Interviewer: The target is an ABM domain-containing protein from Erysipelotrichales, with this sequence: MYIVLVKNKVNQSKKTEYMRDSQLFAEEMKEVAGCKDTYVLTSADYEDVIVNVEVWESKYVYEQYDGHVFLKYKEKLKSNFISNTIETYTL

The starting nanobody, numbered sequentially along its chain, is: QVQLQESGGGLVEAGGSLRLSCLGSGLITSFKFMGWFRQAPGKEREFVASINRSGTSTNYADSVKGRFTISRDNAKNTVYLQMSSLKPEDTAVYYCAGILPDGSDVWGQGTQVTVSS

Here is the predicted structure of the unmutated complex.
Amino acid sequence: MYIVLVKNKVNQSKKTEYMRDSQLFAEEMKEVAGCKDTYVLTSADYEDVIVNVEVWESKYVYEQYDGHVFLKYKEKLKSNFISNTIETYTL
Amino acid sequence: QVQLQESGGGLVEAGGSLRLSCLGSGLITSFKFMGWFRQAPGKEREFVASINRSGTSTNYADSVKGRFTISRDNAKNTVYLQMSSLKPEDTAVYYCAGILPDGSDVWGQGTQVTVSS
Repeated sequence: MYIVLVKNKVNQSKKTEYMRDSQLFAEEMKEVAGCKDTYVLTSADYEDVIVNVEVWESKYVYEQYDGHVFLKYKEKLKSNFISNTIETYTL
Repeated sequence: QVQLQESGGGLVEAGGSLRLSCLGSGLITSFKFMGWFRQAPGKEREFVASINRSGTSTNYADSVKGRFTISRDNAKNTVYLQMSSLKPEDTAVYYCAGILPDGSDVWGQGTQVTVSS
């Protein structure tokens, strides 16, 4: 399995809007072939951190994805966050 | 950073065909995926089609399935949108976009497509 974590630092004034759009993004990502599961996490320690988790069958399947859900949501999510980092893991 | 430039837009009669091109100023293989969007006057910009880096996986909005084909030629550093069976409701500015591995996006300036009835 291949796990992608996107840690987002968001403007606190826009956190509710960001959470809504992240949940919609996550719901659509679950329907993408080879994307086994998704989660939207709030940080237990930091009020302004939201983590999107994607669980993929493999790194190869992740790299072959055409990006259609990501492209659809990119502008909405981009407008409401300060910065992000991307981390990847294998099981 | 790679810049994108669309071309091939114009006026076409309903039922006609048009091919849009998106040329990169640097290697378009630097994007993990690319796509086409469109924006009609007074409407939000909407997804049209997407393609992965190798060109082996594509996706389409329901409104264009069976009529539009996205493709890429990495040797020519270009992504294409072949549009056929065009309808007046396809009238819009068409944008090419790419997503870099760090999640950042690059957009072209757009090309106008006008479909007359």

Designer: All structures and binding outcomes here are computed, not measured.

Interviewer: In the first round, does binding get worse or better with the nanobody mutation F33L?

Designer: Worse, the prediction says. F33 in CDR1 rests against the target's D66, G67, F70 and L71. Leucine reaches only H68 and L71, and the nanobody shifts, gaining some framework contacts but losing its S50 hydrogen bond to the target's D66. The broad ring probably helps seat it, so phenylalanine stays.

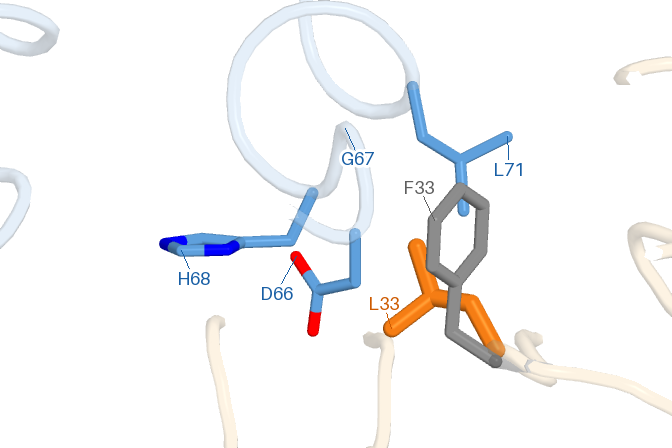
F33L near target D66, G67, H68 and L71, with the old binder laid onto the new pose, the old side chain gray, the new one orange and target residues blue. Each close-up shows one of several predicted models, with close polar atoms joined by dashes; a bond that most other predictions lack is treated as absent in the text.

Interviewer: How does the combination of S50L, T56M and S57K stack up against the baseline?

Designer: Far behind in predicted binding, with no reliable placement on the target. In CDR2, S50 and S57 hydrogen-bond to the target's D66, and T56 to its Q64. Swapping these small hydroxyl residues for bulkier ones may dismantle that network, though I can't single out one mutation.

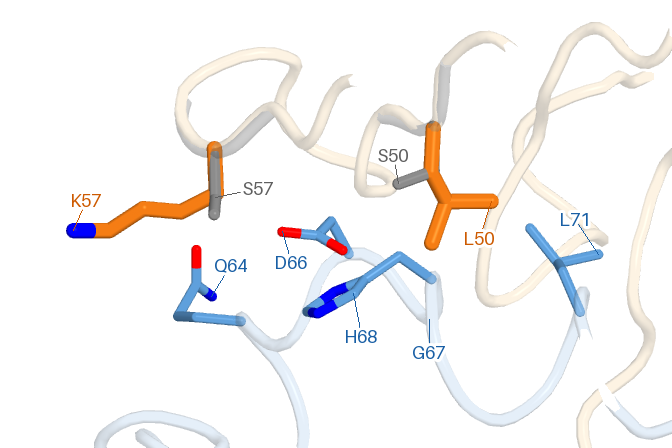
S50L and S57K, laid onto the earlier pose, near target Q64, D66 and H68.

Interviewer: True or false: D105N makes the nanobody a weaker binder.

Designer: True, it is predicted to be much weaker, and its position becomes uncertain. D105 in CDR3 lies against the target's K74 and forms a salt bridge with K78. Asparagine is similar in size but neutral, which suggests the negative charge matters beside these lysines.

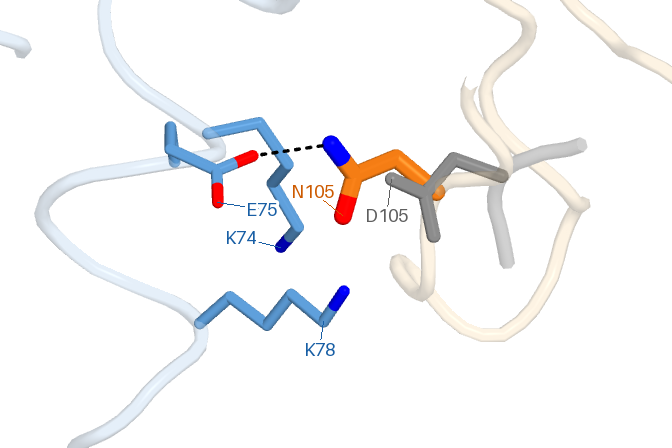
D105N with target K74, E75 and K78.

Interviewer: Suppose I say G103I would impair recognition of the target. True?

Designer: True, the modelled loss is large, and no dependable pose emerges. G103 in CDR3 hydrogen-bonds through its backbone to the target's K74. Isoleucine branches right next to the backbone, which may be awkward for this loop. The starting design remains the baseline.

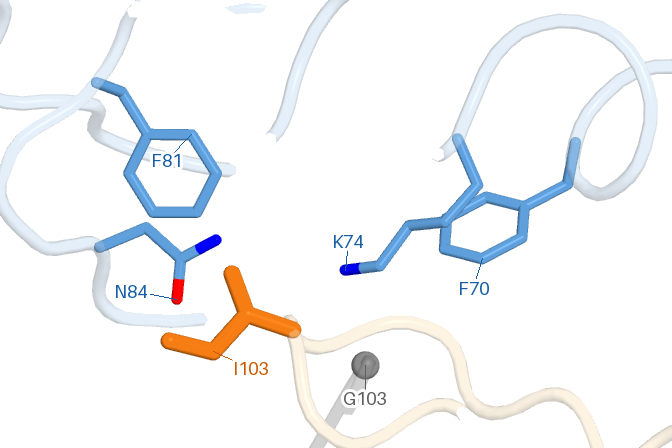
G103I, laid onto the earlier pose, near target F70, K74, F81 and N84.

Interviewer: Does binding get worse or better with T58H?

Designer: Better, most likely, and it becomes the baseline. T58 in CDR2 only grazes the target's D66, whereas H58 makes a backbone hydrogen bond to it. The nanobody's S50 also gains a bond to D66's backbone. Since the histidine side chain makes neither bond, I infer that it helps indirectly, by adjusting how CDR2 sits.

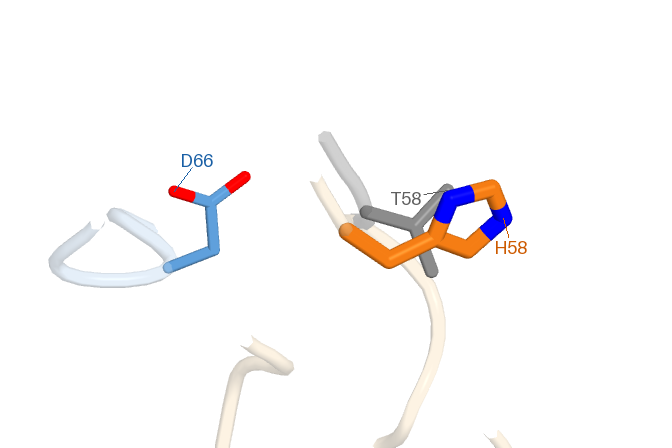
T58H beside target D66.

Interviewer: How does S50G compare with that baseline?

Designer: It is predicted to fall behind. Besides bonding to the backbone of the target's D66, S50 nestles against H68. Glycine keeps only faint contact with D66 and L71. Losing the hydroxyl and the close fit plausibly explains the drop, and serine stays.

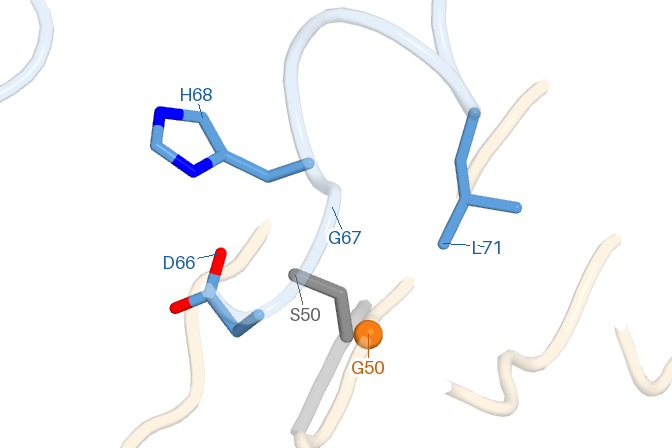
S50G near target D66, G67, H68 and L71.

Interviewer: True or false: I51V weakens binding.

Designer: True, according to the prediction, so isoleucine stays. Both versions of this CDR2 residue merely skim the target's D66, and the contacts don't explain the result.

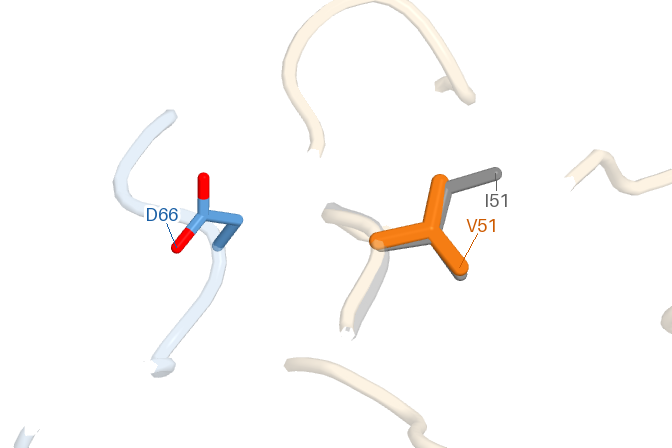
I51V near target D66.

Interviewer: My next statement is that S50D would impair recognition. True?

Designer: True, and severely in the prediction, which finds no convincing placement. Aspartate puts a negative charge where serine bonds to the backbone of the target's D66, itself acidic. Repulsion is a likely cause. Together with the glycine result, this points to a need for a small, neutral, polar side chain.

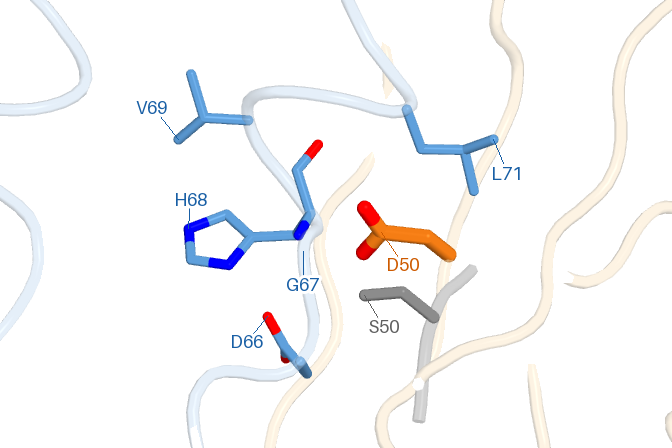
S50D near target D66, G67, H68, V69 and L71.

Interviewer: Is binding worse or better with N52D?

Designer: Much worse, most likely, with the pose left unresolved. N52 in CDR2 hydrogen-bonds to the backbone of the target's Q64 and lies against Q64 and D66. Aspartate keeps the shape but gives up the amide's hydrogen-bond donor and brings negative charge near D66. Either could account for the loss.

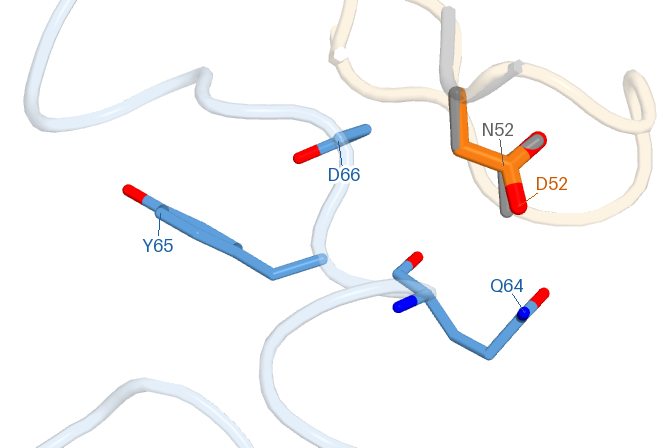
N52D with target Q64, Y65 and D66.

Interviewer: How do N52R, S54T and N59E together stack up?

Designer: Far behind the baseline in the prediction, and without a trustworthy pose. Within CDR2, arginine replaces the compact amide bonded to the target's Q64, threonine replaces a serine that just brushes Q64, and glutamate replaces an asparagine resting on H68. Crowding or altered charge could be responsible, but the effects can't be separated.

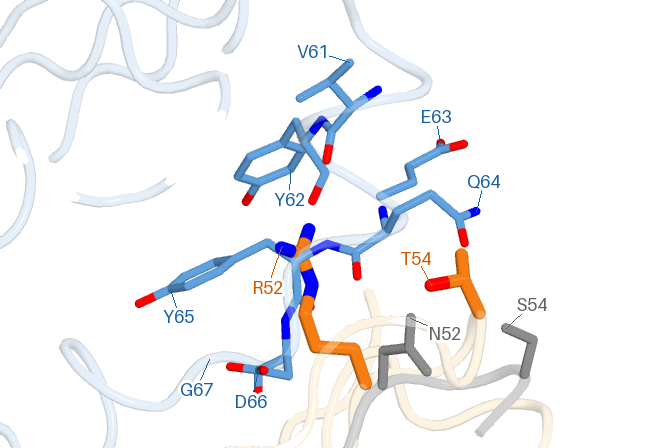
N52R and S54T, laid onto the earlier pose, near target residues V61 through G67.

Interviewer: True or false: combining F33L, S57H and D105Y makes a weaker binder.

Designer: True, far weaker as modelled, with no clear docking position. This removes the ring against the target's F70 and L71, the serine bonded to D66, and the aspartate that now forms salt bridges with K74 and K78. The earlier F33L and D105N results make those positions suspects, without telling us each one's share here.

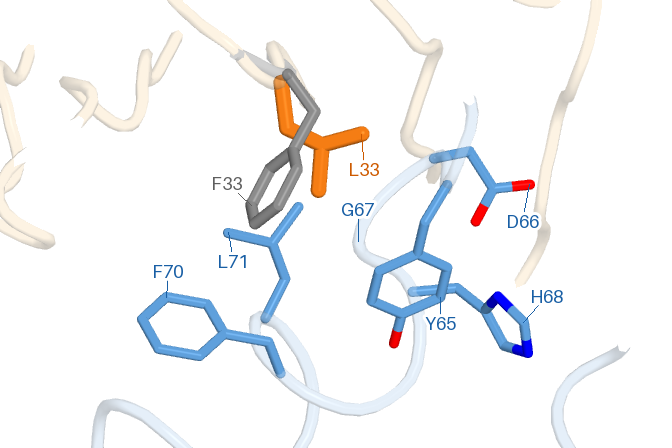
F33L, laid onto the earlier pose, near target Y65, D66, G67, H68, F70 and L71.

Interviewer: Would I51V, I99E and D102N together impair recognition?

Designer: Yes, the predicted impairment is large. I99 in CDR3 contacts the target's F70, L71 and K74. Glutamate keeps F70 and forms a salt bridge with K74, but loses L71. Positions 51 and 102 remain marginal, by the target's D66 and I86 respectively. Placing charge on a hydrophobic patch may cost more than the salt bridge returns, though I51V is already unfavorable alone.

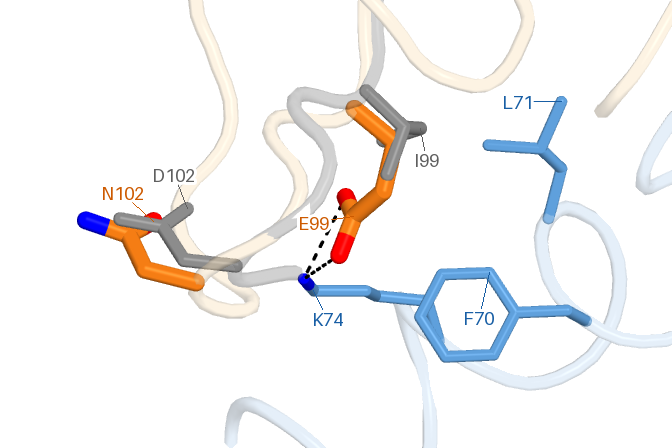
I99E and D102N, with target F70, L71 and K74.

Interviewer: Does binding get worse or better with N52L, S54K and D102F?

Designer: Far worse, most likely, and the placement is unreliable. Leucine can't reproduce N52's side-chain hydrogen bond to the backbone of the target's Q64. The other mutations enlarge residues that hardly reach Q64 and I86. The lost amide fits the N52D result, but isn't isolated here. The baseline still carries only T58H.

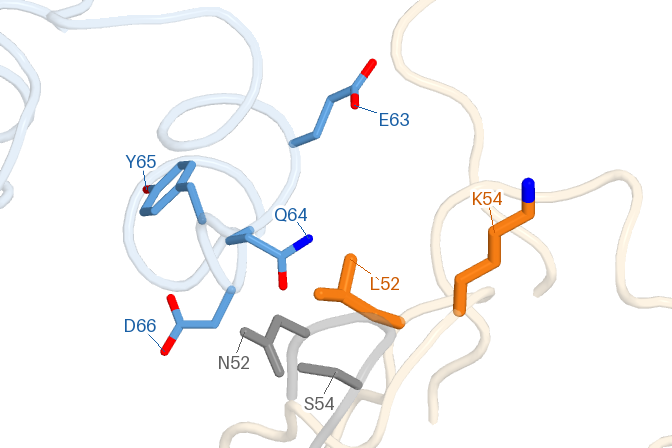
N52L and S54K near target E63, Q64, Y65 and D66.

Interviewer: How does G103F fare against that baseline?

Designer: It comes out ahead in predicted binding and is carried forward. In the T58H design, G103 only skims the target's F70 and I86. Phenylalanine settles against V6, F70 and I86, and its backbone hydrogen-bonds to K74. It appears to fill a hydrophobic hollow. Isoleucine's poor showing, albeit before T58H, suggests that shape matters too: a flat ring may fit where a branched side chain doesn't.

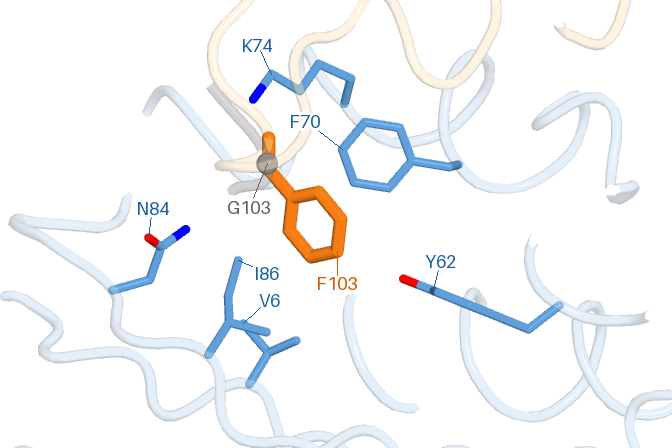
G103F among target V6, Y62, F70, K74, N84 and I86.

Interviewer: True or false: L100Y weakens binding.

Designer: True, by a wide predicted margin, so leucine stays. L100 in CDR3 has no consistent target contact, and tyrosine just grazes the target's F70. Yet the whole nanobody shifts. It gains contacts around the target's Y62, E63 and Y65, but its framework loses F37's contact with L71 and R45's salt bridge to E75. Perhaps position 100 supports the loop's shape.

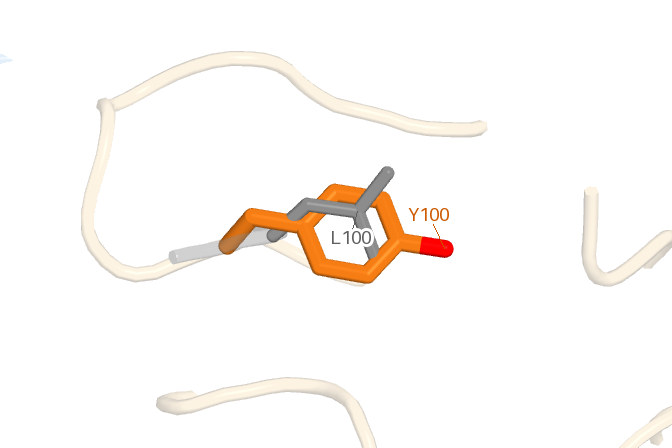
L100Y, with the old binder laid onto the new pose and no target residue close enough to be drawn.

Interviewer: Suppose I say F33Y, N59G and I99A together would impair recognition. True?

Designer: Not true; recognition is predicted to improve, and all three are kept. Y33 preserves the ring's contacts with the target's D66, G67, F70 and L71 and adds Y65. G59 gives up asparagine's hydrogen bonds to D66 and H68, while A99 lets go of F70 and L71 and touches K74.

Elsewhere, the nanobody's K32 now bonds to the backbone of the target's Y62, and F47 gains K72, while F103 loses V6 and its bond to K74. The smaller side chains may let the surfaces settle differently, but no single mutation can take the credit.

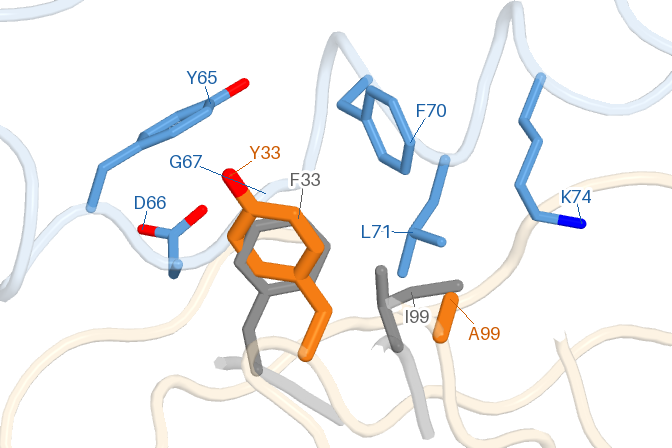
F33Y and I99A with target Y65, D66, G67, F70, L71 and K74.

Interviewer: Which design is best overall?

Designer: This last one, combining F33Y, T58H, N59G, I99A and G103F. Its predicted binding is far better than the starting design's, and its interface is modelled with confidence: QVQLQESGGGLVEAGGSLRLSCLGSGLITSFKYMGWFRQAPGKEREFVASINRSGTSHGYADSVKGRFTISRDNAKNTVYLQMSSLKPEDTAVYYCAGALPDFSDVWGQGTQVTVSS

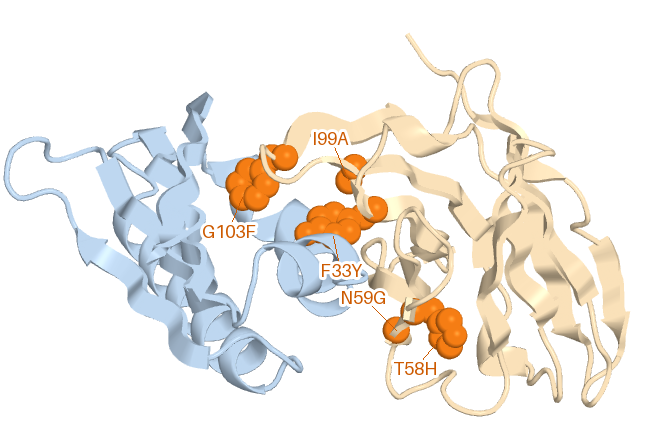
The final complex, with the target pale blue, the binder pale orange and side chains that differ from the start as orange spheres.

Interviewer: What does this target want from a binder?

Designer: The predictions favor aromatic rings against its helical surface. The nanobody's Y33 covers the target's Y65 through G67, plus F70 and L71, while F103 ends up against F70, K74, L77, K78 and F81. Framework residues F37 and F47 add cover around L71.

Around the target's Q64 and D66, they favor compact, neutral hydrogen-bonding residues, namely the nanobody's S50, N52, T56 and S57, helped by H58. Farther along, they favor complementary charges, with the nanobody's D105 facing the target's K74 and K78, and R45 facing E75. Small residues at nanobody positions 59 and 99 work in combination with Y33.

They disfavor acids at nanobody positions 50 and 52, glycine at 50, a neutralized 105, leucine at 33 and isoleucine at 103. They also favor keeping I51 and L100, where mutations lower predicted binding even though those residues make little or no contact with the target.